Fitting antibody side chains to an AlpA family phage regulatory protein

The chemical problem at this site is how to cover a largely nonpolar surface that has charged groups mixed in. The target, an AlpA family phage regulatory protein from Pseudomonadota, presents leucines, prolines and tryptophans on helices and loops, close to acidic side chains that need either water or a polar partner. The binder is an antibody Fv.

Target sequence: MATQIPFHNLPDSALLREKEMIPLLPWSAPTLWRRVKTGSFPQPIRLEGRITCWRWGDVRQWLDAQAQKVAA

Starting Fv: VH: EVQLVQSGAEVKKPGSSVKVSCKASGGIFSRYPLSWVRQAPGQGLEWMGGIFLILGMLNYAQKFQGRVTITADESTSTAYMELSSLRSEDTAVYYCARMPVLWHPDGSWGQGTLVTVSS VL: NFMLTQPHSVSESPGKTVTISCTRSSGKISKKLVYWYQQRPGSAPTTVIYRIKERPSGVPDRFSGSIDSSSNSASLTISGLKTEDEADYYCQSDEWHFALYVFGGGTKLTVL

A model of the two together, with the target as the first chain:
Amino acid sequence: MATQIPFHNLPDSALLREKEMIPLLPWSAPTLWRRVKTGSFPQPIRLEGRITCWRWGDVRQWLDAQAQKVAA
Amino acid sequence: EVQLVQSGAEVKKPGSSVKVSCKASGGIFSRYPLSWVRQAPGQGLEWMGGIFLILGMLNYAQKFQGRVTITADESTSTAYMELSSLRSEDTAVYYCARMPVLWHPDGSWGQGTLVTVSS
Amino acid sequence: NFMLTQPHSVSESPGKTVTISCTRSSGKISKKLVYWYQQRPGSAPTTVIYRIKERPSGVPDRFSGSIDSSSNSASLTISGLKTEDEADYYCQSDEWHFALYVFGGGTKLTVL
Repeated sequence: MATQIPFHNLPDSALLREKEMIPLLPWSAPTLWRRVKTGSFPQPIRLEGRITCWRWGDVRQWLDAQAQKVAA
Repeated sequence: EVQLVQSGAEVKKPGSSVKVSCKASGGIFSRYPLSWVRQAPGQGLEWMGGIFLILGMLNYAQKFQGRVTITADESTSTAYMELSSLRSEDTAVYYCARMPVLWHPDGSWGQGTLVTVSS
Repeated sequence: NFMLTQPHSVSESPGKTVTISCTRSSGKISKKLVYWYQQRPGSAPTTVIYRIKERPSGVPDRFSGSIDSSSNSASLTISGLKTEDEADYYCQSDEWHFALYVFGGGTKLTVL
């Protein structure tokens, strides 16, 4: 059964792991990590020194920036 | 190529409920947003709600909050939309649709399911 | 929580150019993507423009899309109008990436 989220989207403080990120992006996992390495995608954070995740707010802002580039 | 096949037309009485199914093939069901969109006769497209399983997201349009329930069964790649307390104004064609994402050029639409609400 | 406003109908002669507007009521349209759908009677909608201005494979290059930030609107332009272009056209955008989709009210295009 899918987790149900209320009418207001995922909060900006929500944390996403790699498997949740990939469907949002045009890239495979290797490309995602190259983009992180080069600084062309937001840096992840480490929870408790071991769990790598991204803040949804950072990803959302990056998506907004990409949409603005397409509009230009 | 994602294909969406919907359940058949239904005739319902006011006050009852309807549950429309949408079976997906040709893609990974949990990895795209799936929406329900309706169209009353002679009217425009109206987004009802959607589900994006891998993110655990489920959203309803405010107009339908409280009357619509969207569920999905990943094992059968089938989504469901249930609309309760039906009124004659709910007579419409109900579509399931794979909504486009930033990097994917096309959406895919089911064939539509006519739901007629008459007394 | 926004609306997309389209003219109810437009008409134009074969061979001419028509533009269908889609105005966003709140939030900047330039920060979001816009999609355009064509719907012929009795059929499900099909995509004619994705990501503001891109055409899917099989859509003629006489279909084009644009954004005007000053009016906070998107436009679908059809040049070299053909009778087969007679259909309803809907714009669509979202509020929260992958959620909360909004359709415009639709525009009936008549080709006289």

Structures and outcomes alike are computed, not measured, and reflect how a structure prediction model rates each interface. Numbering is sequential along each chain. Each mutant is made from and compared with the parent, meaning the best design so far.

At the start, heavy-chain CDR-H1 and CDR-H2 cover target Glu20, Pro23 and Leu24, while heavy-chain Trp103 in CDR-H3 sits among target Leu25, Pro26, Trp62 and Gln66. The light chain mostly follows the target helix from Leu63 to Ala71.

Light-chain K53M, in CDR-L2, lowers predicted affinity. The lysine donates a hydrogen bond to the backbone of target Val70, which a methionine side chain cannot do. That loss may be the cause, but the model cannot place the mutant with confidence.

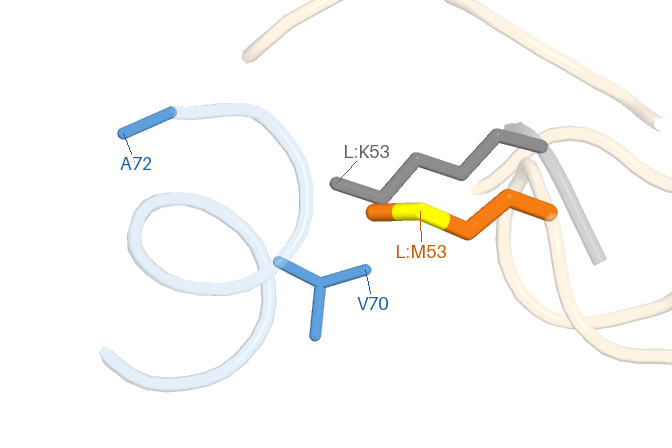
Light-chain K53M near target Val70 and Ala72, with the old side chain in gray, the new one in orange and target residues in blue. These views use one predicted model apiece and draw its polar contacts as dashes; the discussion ignores those that don't recur across predictions.

Light-chain L100N, in CDR-L3, leaves predicted affinity about level. The leucine has no consistent partner, whereas asparagine rests against target Phe7. Heavy-chain Leu55 and Trp103 also pick up target Leu16 and Leu24, respectively. The added contacts bring no clear benefit, and the change is not kept.

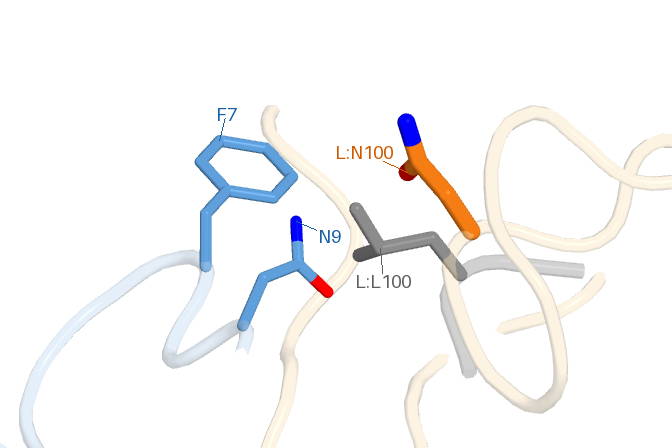
Light-chain L100N with target Phe7 and Asn9.

With heavy-chain L58D, the Fv is less likely to bind, by the model. This CDR-H2 leucine only grazes target Ile5 and Pro6, and the mutant has no reliable placement. A plausible reading is that a carboxylate is costly beside such nonpolar residues, even at the rim of the interface.

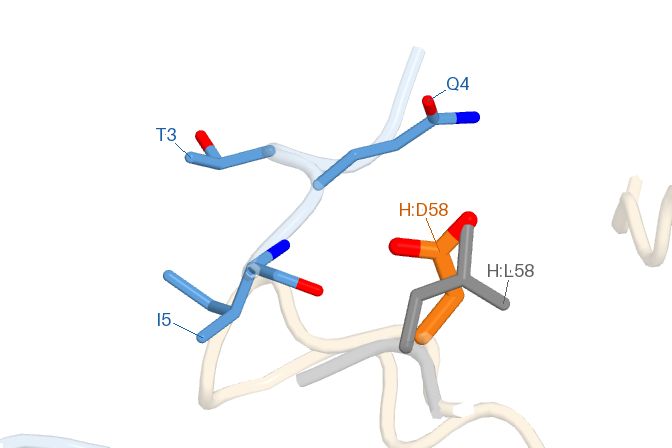
Heavy-chain L58D laid onto the parent's pose, beside target Thr3, Gln4 and Ile5.

Heavy-chain L102K + light-chain L33T makes predicted affinity fall. In the parent, heavy-chain Leu102 in CDR-H3 brushes target Leu63 and Gln66, and light-chain Leu33 in CDR-L1 lies against target Ala67 and Val70. More polar side chains probably suit this helix face poorly, although the mutant's pose is uncertain and neither change can be singled out.

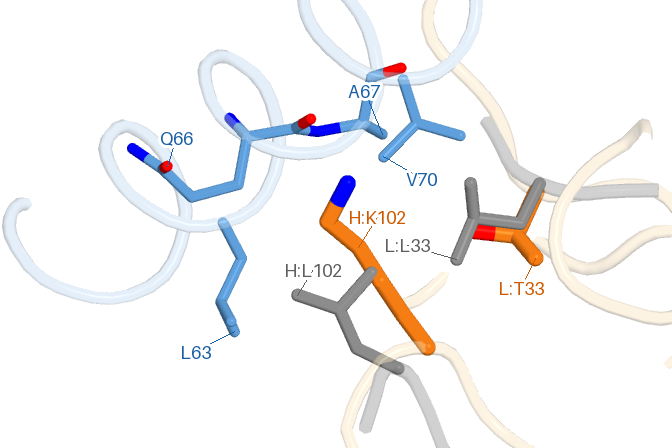
Heavy-chain L102K + light-chain L33T laid onto the parent's pose, with target Leu63, Gln66, Ala67 and Val70.

Heavy-chain R31H, in CDR-H1, raises predicted affinity and is carried forward. Both side chains lean on target Pro23, and in the mutant heavy-chain Leu55 also reaches target Leu16. A compact imidazole may fit a proline ring better than a long, flexible, charged arginine does.

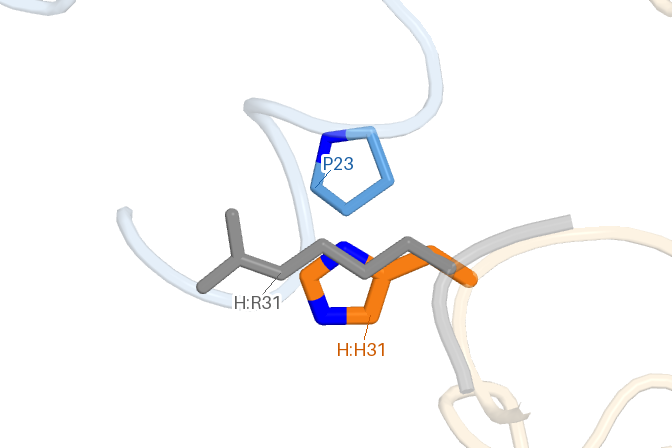
Heavy-chain R31H beside target Pro23.

Heavy-chain L55I makes little difference to predicted affinity. The CDR-H2 isoleucine keeps the leucine's contacts with target Leu16 and Leu24 and adds Leu10, while further contacts appear along the target's Leu63 to Val70 stretch. This greasy patch seems to accept either isomer, and the parent keeps leucine.

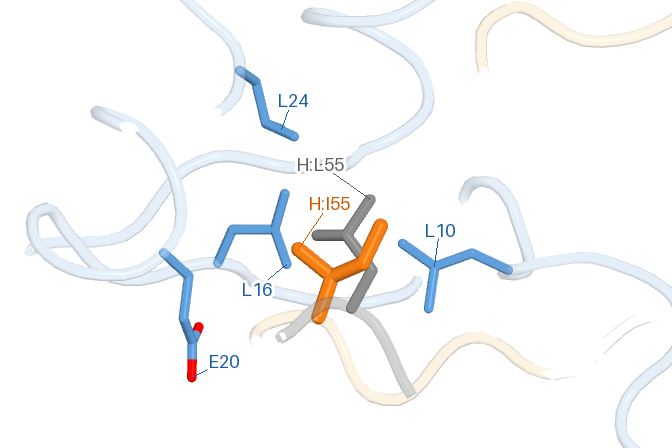
Heavy-chain L55I among target Leu10, Leu16, Glu20 and Leu24.

For light-chain S30F + K32H, both in CDR-L1, predicted affinity drops. Where serine only skims the target helix, phenylalanine sits against target Gln68 and forms a backbone-to-backbone hydrogen bond with it. Histidine, however, gives up the lysine's salt bridge to target Asp64 and scarcely reaches Ala67. The pose shifts, and heavy-chain Trp103 loses target Trp62. The losses apparently outweigh the gains, but the two changes cannot be separated.

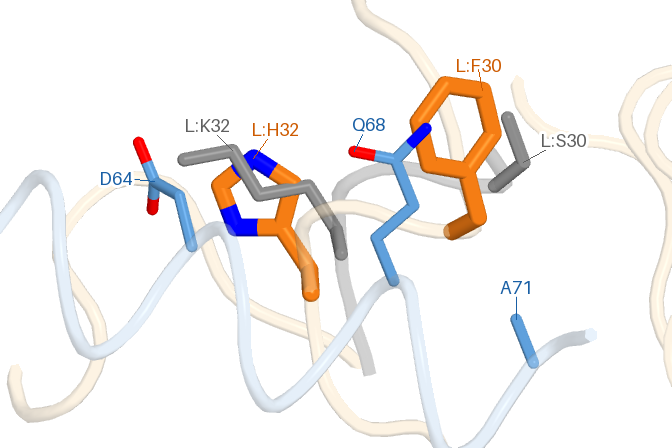
Light-chain S30F + K32H with target Asp64, Gln68 and Ala71.

Heavy-chain W103F is more likely to bind, by the model, and becomes the parent. Phenylalanine retains the tryptophan's contacts with target Leu25, Pro26, Trp62 and Gln66, and adds Leu63. As the pose shifts, heavy-chain Leu102 meets target Ala67 and heavy-chain His104 hydrogen bonds to the backbone of target Leu25, though light-chain Phe98 leaves target Trp56. The smaller ring may fill the same hydrophobic space while letting the rest of CDR-H3 settle closer.

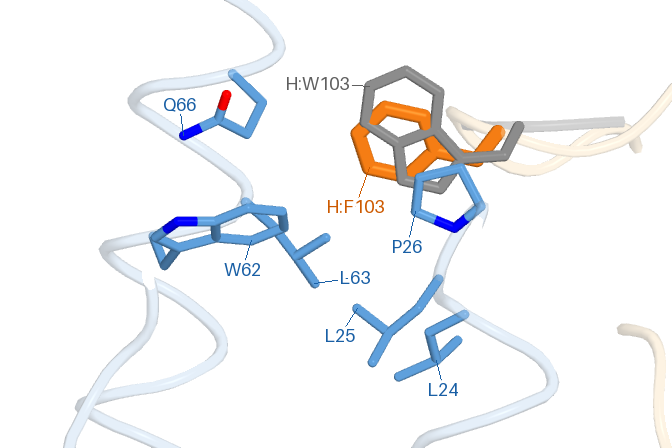
Heavy-chain W103F among target Leu24, Leu25, Pro26, Trp62, Leu63 and Gln66.

With heavy-chain V101I + light-chain I52N, predicted affinity rises, and both changes join the parent. In CDR-H3, valine hardly reaches target Pro23, whereas isoleucine, one carbon larger, presses against Leu24. In CDR-L2, asparagine keeps only a trace of the isoleucine's contact with target Ala71, which light-chain Leu33 now covers. Better filling at Leu24 or the rearrangement around Ala71 could each explain the gain.

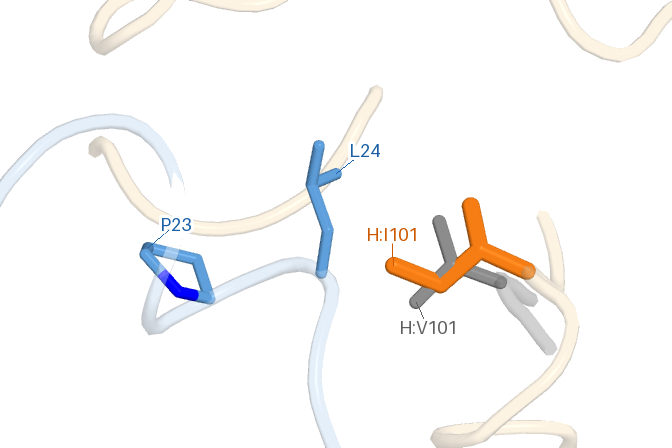
Heavy-chain V101I beside target Pro23 and Leu24.

Heavy-chain F103I sends predicted affinity sharply down. Isoleucine contacts target Leu24, Leu25 and Pro26 but lacks the ring's contacts with Trp62, Leu63 and Gln66. Its neighbours suffer too: heavy-chain Ile101 loses target Leu24, and heavy-chain Leu102 loses target Leu63 and Ala67. Hydrophobicity alone seems insufficient here, since both aromatic residues span the two target segments and the short, branched chain does not.

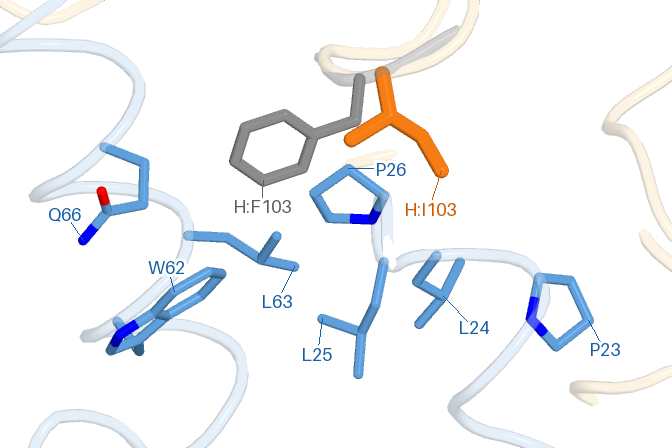
Heavy-chain F103I with target Leu24, Leu25, Pro26, Trp62, Leu63 and Gln66.

Heavy-chain L102Y + light-chain E54D is far less likely to bind, by the model. Tyrosine keeps target Gln66 and Ala67, trades Leu63 for Val70 and hydrogen bonds to the Gln66 backbone. The shorter aspartate in CDR-L2 loses the glutamate's faint contact with target Val70. Light-chain Arg51 and Leu33 also lose target Val70 and Ala71, respectively. The tyrosine may crowd the light chain off the helix, but the aspartate could share the blame.

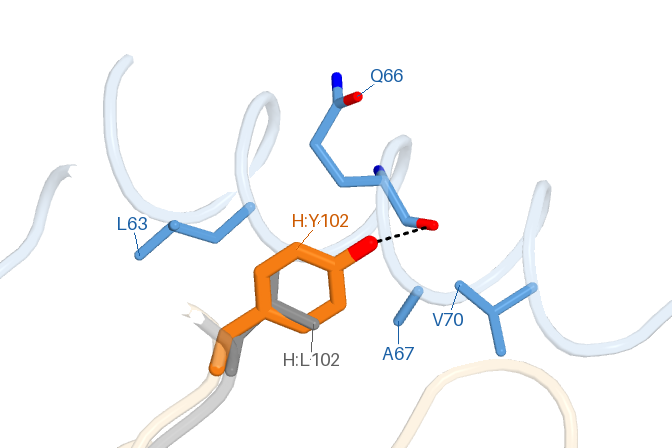
Heavy-chain L102Y beside target Leu63, Gln66, Ala67 and Val70.

Heavy-chain L58F + F103D brings a steep fall in predicted affinity. The parent's Leu58 rests on target Pro6, and its Phe103 occupies the cluster around target Leu25 and Trp62. The model finds no convincing arrangement for the mutant. Burying a carboxylate in that cluster should be expensive, and position 103 is already sensitive to losing its ring, though the larger residue at 58 may contribute.

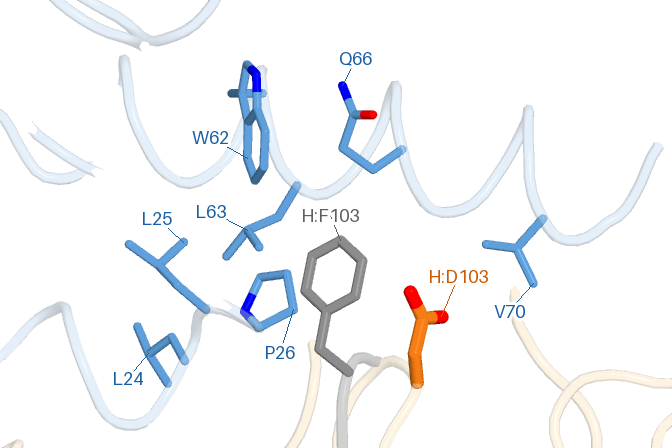
Heavy-chain F103D laid onto the parent's pose, among target Leu25, Pro26, Trp62, Leu63 and Gln66.

Light-chain R51V, in CDR-L2, reduces predicted affinity. Valine still contacts target Val70, as arginine does, but heavy-chain Leu102 loses target Leu63 and light-chain Leu33 loses target Ala71. Arginine's long stem offers nonpolar surface of its own, and its reach may help seat the surrounding loops.

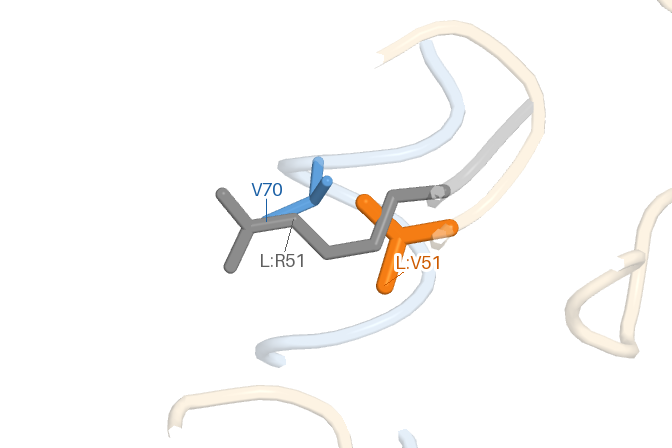
Light-chain R51V beside target Val70.

Heavy-chain G56R is about as likely to bind as the parent, by the model. The CDR-H2 glycine makes only glancing contact with target Phe7, while arginine lies against that ring and forms a salt bridge with target Glu20. Light-chain Leu33 loses target Ala67. That loss, or the cost of ordering and desolvating an arginine, may cancel the gain, and glycine stays.

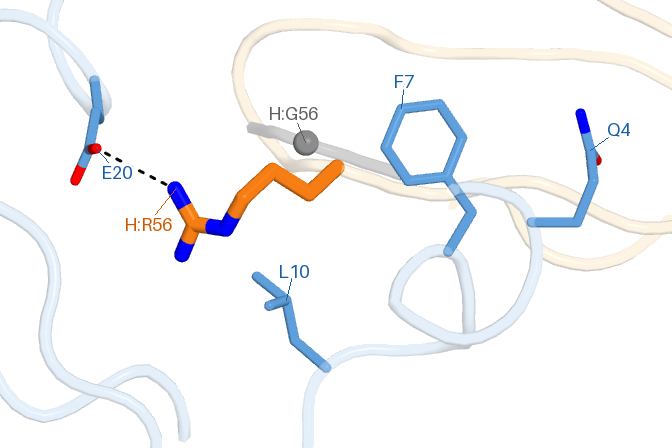
Heavy-chain G56R with target Gln4, Phe7, Leu10 and Glu20.

With heavy-chain F52E + G56R, predicted affinity falls a long way. Phe52 in CDR-H2 covers target Leu24, whereas glutamate merely brushes target Ile5, and heavy-chain Ile101 comes off Leu24 as well. The arginine now lies against target Thr3 and Ile5, without its salt bridge. Since G56R alone is neutral, the likely cause is F52E, which puts a charge where a ring shields a leucine.

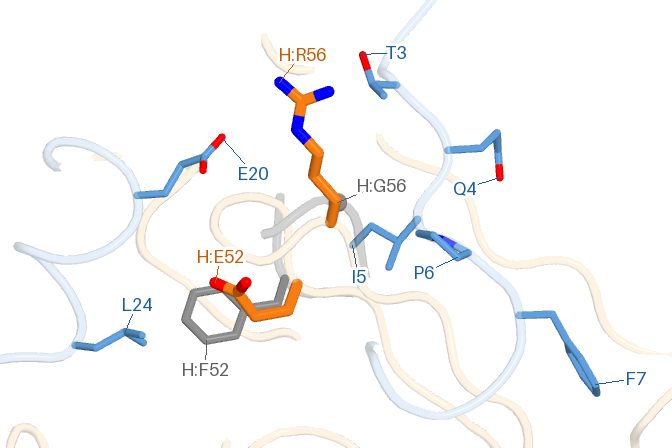
Heavy-chain F52E + G56R with target Thr3, Ile5, Phe7, Glu20 and Leu24.

Heavy-chain I101W lowers predicted affinity. Tryptophan contacts target Leu24 just as isoleucine does, but heavy-chain His104 loses its hydrogen bond to the backbone of target Leu25. The bulky indole finds no new partner and probably disturbs the loop.

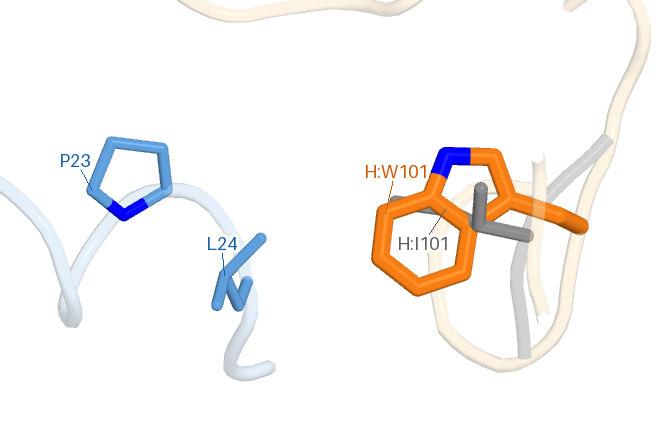
Heavy-chain I101W beside target Pro23 and Leu24.

Heavy-chain N59Y + light-chain N52M is less likely to bind, by the model. Both asparagines are at the fringe, the heavy-chain one in CDR-H2 near target Phe7, His8 and Asn9, and the light-chain one near target Ala71. Tyrosine makes firmer contact with Asn9 and methionine with Ala71, while light-chain Leu33 loses Ala71. Methionine may compete with Leu33, as the original isoleucine at that position might, but the tyrosine's share is unknown.

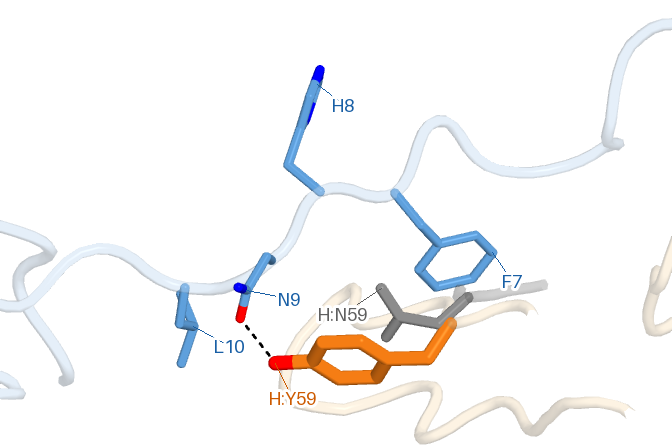
Heavy-chain N59Y with target Phe7, His8, Asn9 and Leu10.

The best design overall carries heavy-chain R31H + V101I + W103F and light-chain I52N. Its predicted affinity is far above that of the starting Fv, and the model is moderately confident in its interface.

Final Fv: VH: EVQLVQSGAEVKKPGSSVKVSCKASGGIFSHYPLSWVRQAPGQGLEWMGGIFLILGMLNYAQKFQGRVTITADESTSTAYMELSSLRSEDTAVYYCARMPILFHPDGSWGQGTLVTVSS VL: NFMLTQPHSVSESPGKTVTISCTRSSGKISKKLVYWYQQRPGSAPTTVIYRNKERPSGVPDRFSGSIDSSSNSASLTISGLKTEDEADYYCQSDEWHFALYVFGGGTKLTVL

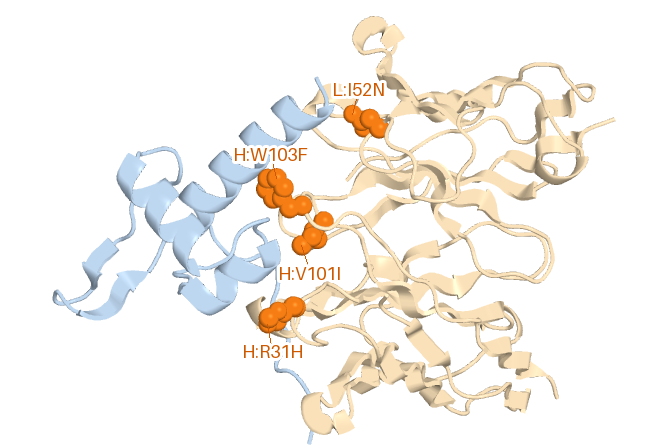
The whole final complex, with the target in pale blue, the Fv in pale orange and side chains that differ from the start as orange spheres.

For this target, the predictions favor a closely fitted hydrophobic centre. Heavy-chain position 103 wants an aromatic ring, phenylalanine in preference to tryptophan, reaching from target Leu25 and Pro26 to Trp62, Leu63 and Gln66. Target Leu24 is best covered by heavy-chain Phe52 and a medium aliphatic residue at 101, with heavy-chain His104 free to hydrogen bond to the nearby backbone. Histidine is preferred to arginine at heavy-chain 31 against target Pro23, and leucine or isoleucine serves at heavy-chain 55. Along the target helix from Leu63 to Ala71, the favored set is heavy-chain Leu102 with light-chain Leu33 and Arg51, and perhaps a small polar residue at light-chain 52. Light-chain 53 does better with lysine than methionine.

The predictions argue against acidic residues facing the nonpolar patches, a short branched side chain at heavy-chain 103, and extra bulk at heavy-chain 101 and possibly 102. They give little reward for new contacts at the rim, even a salt bridge, so judge each change by what its neighbours lose as well as by what it touches.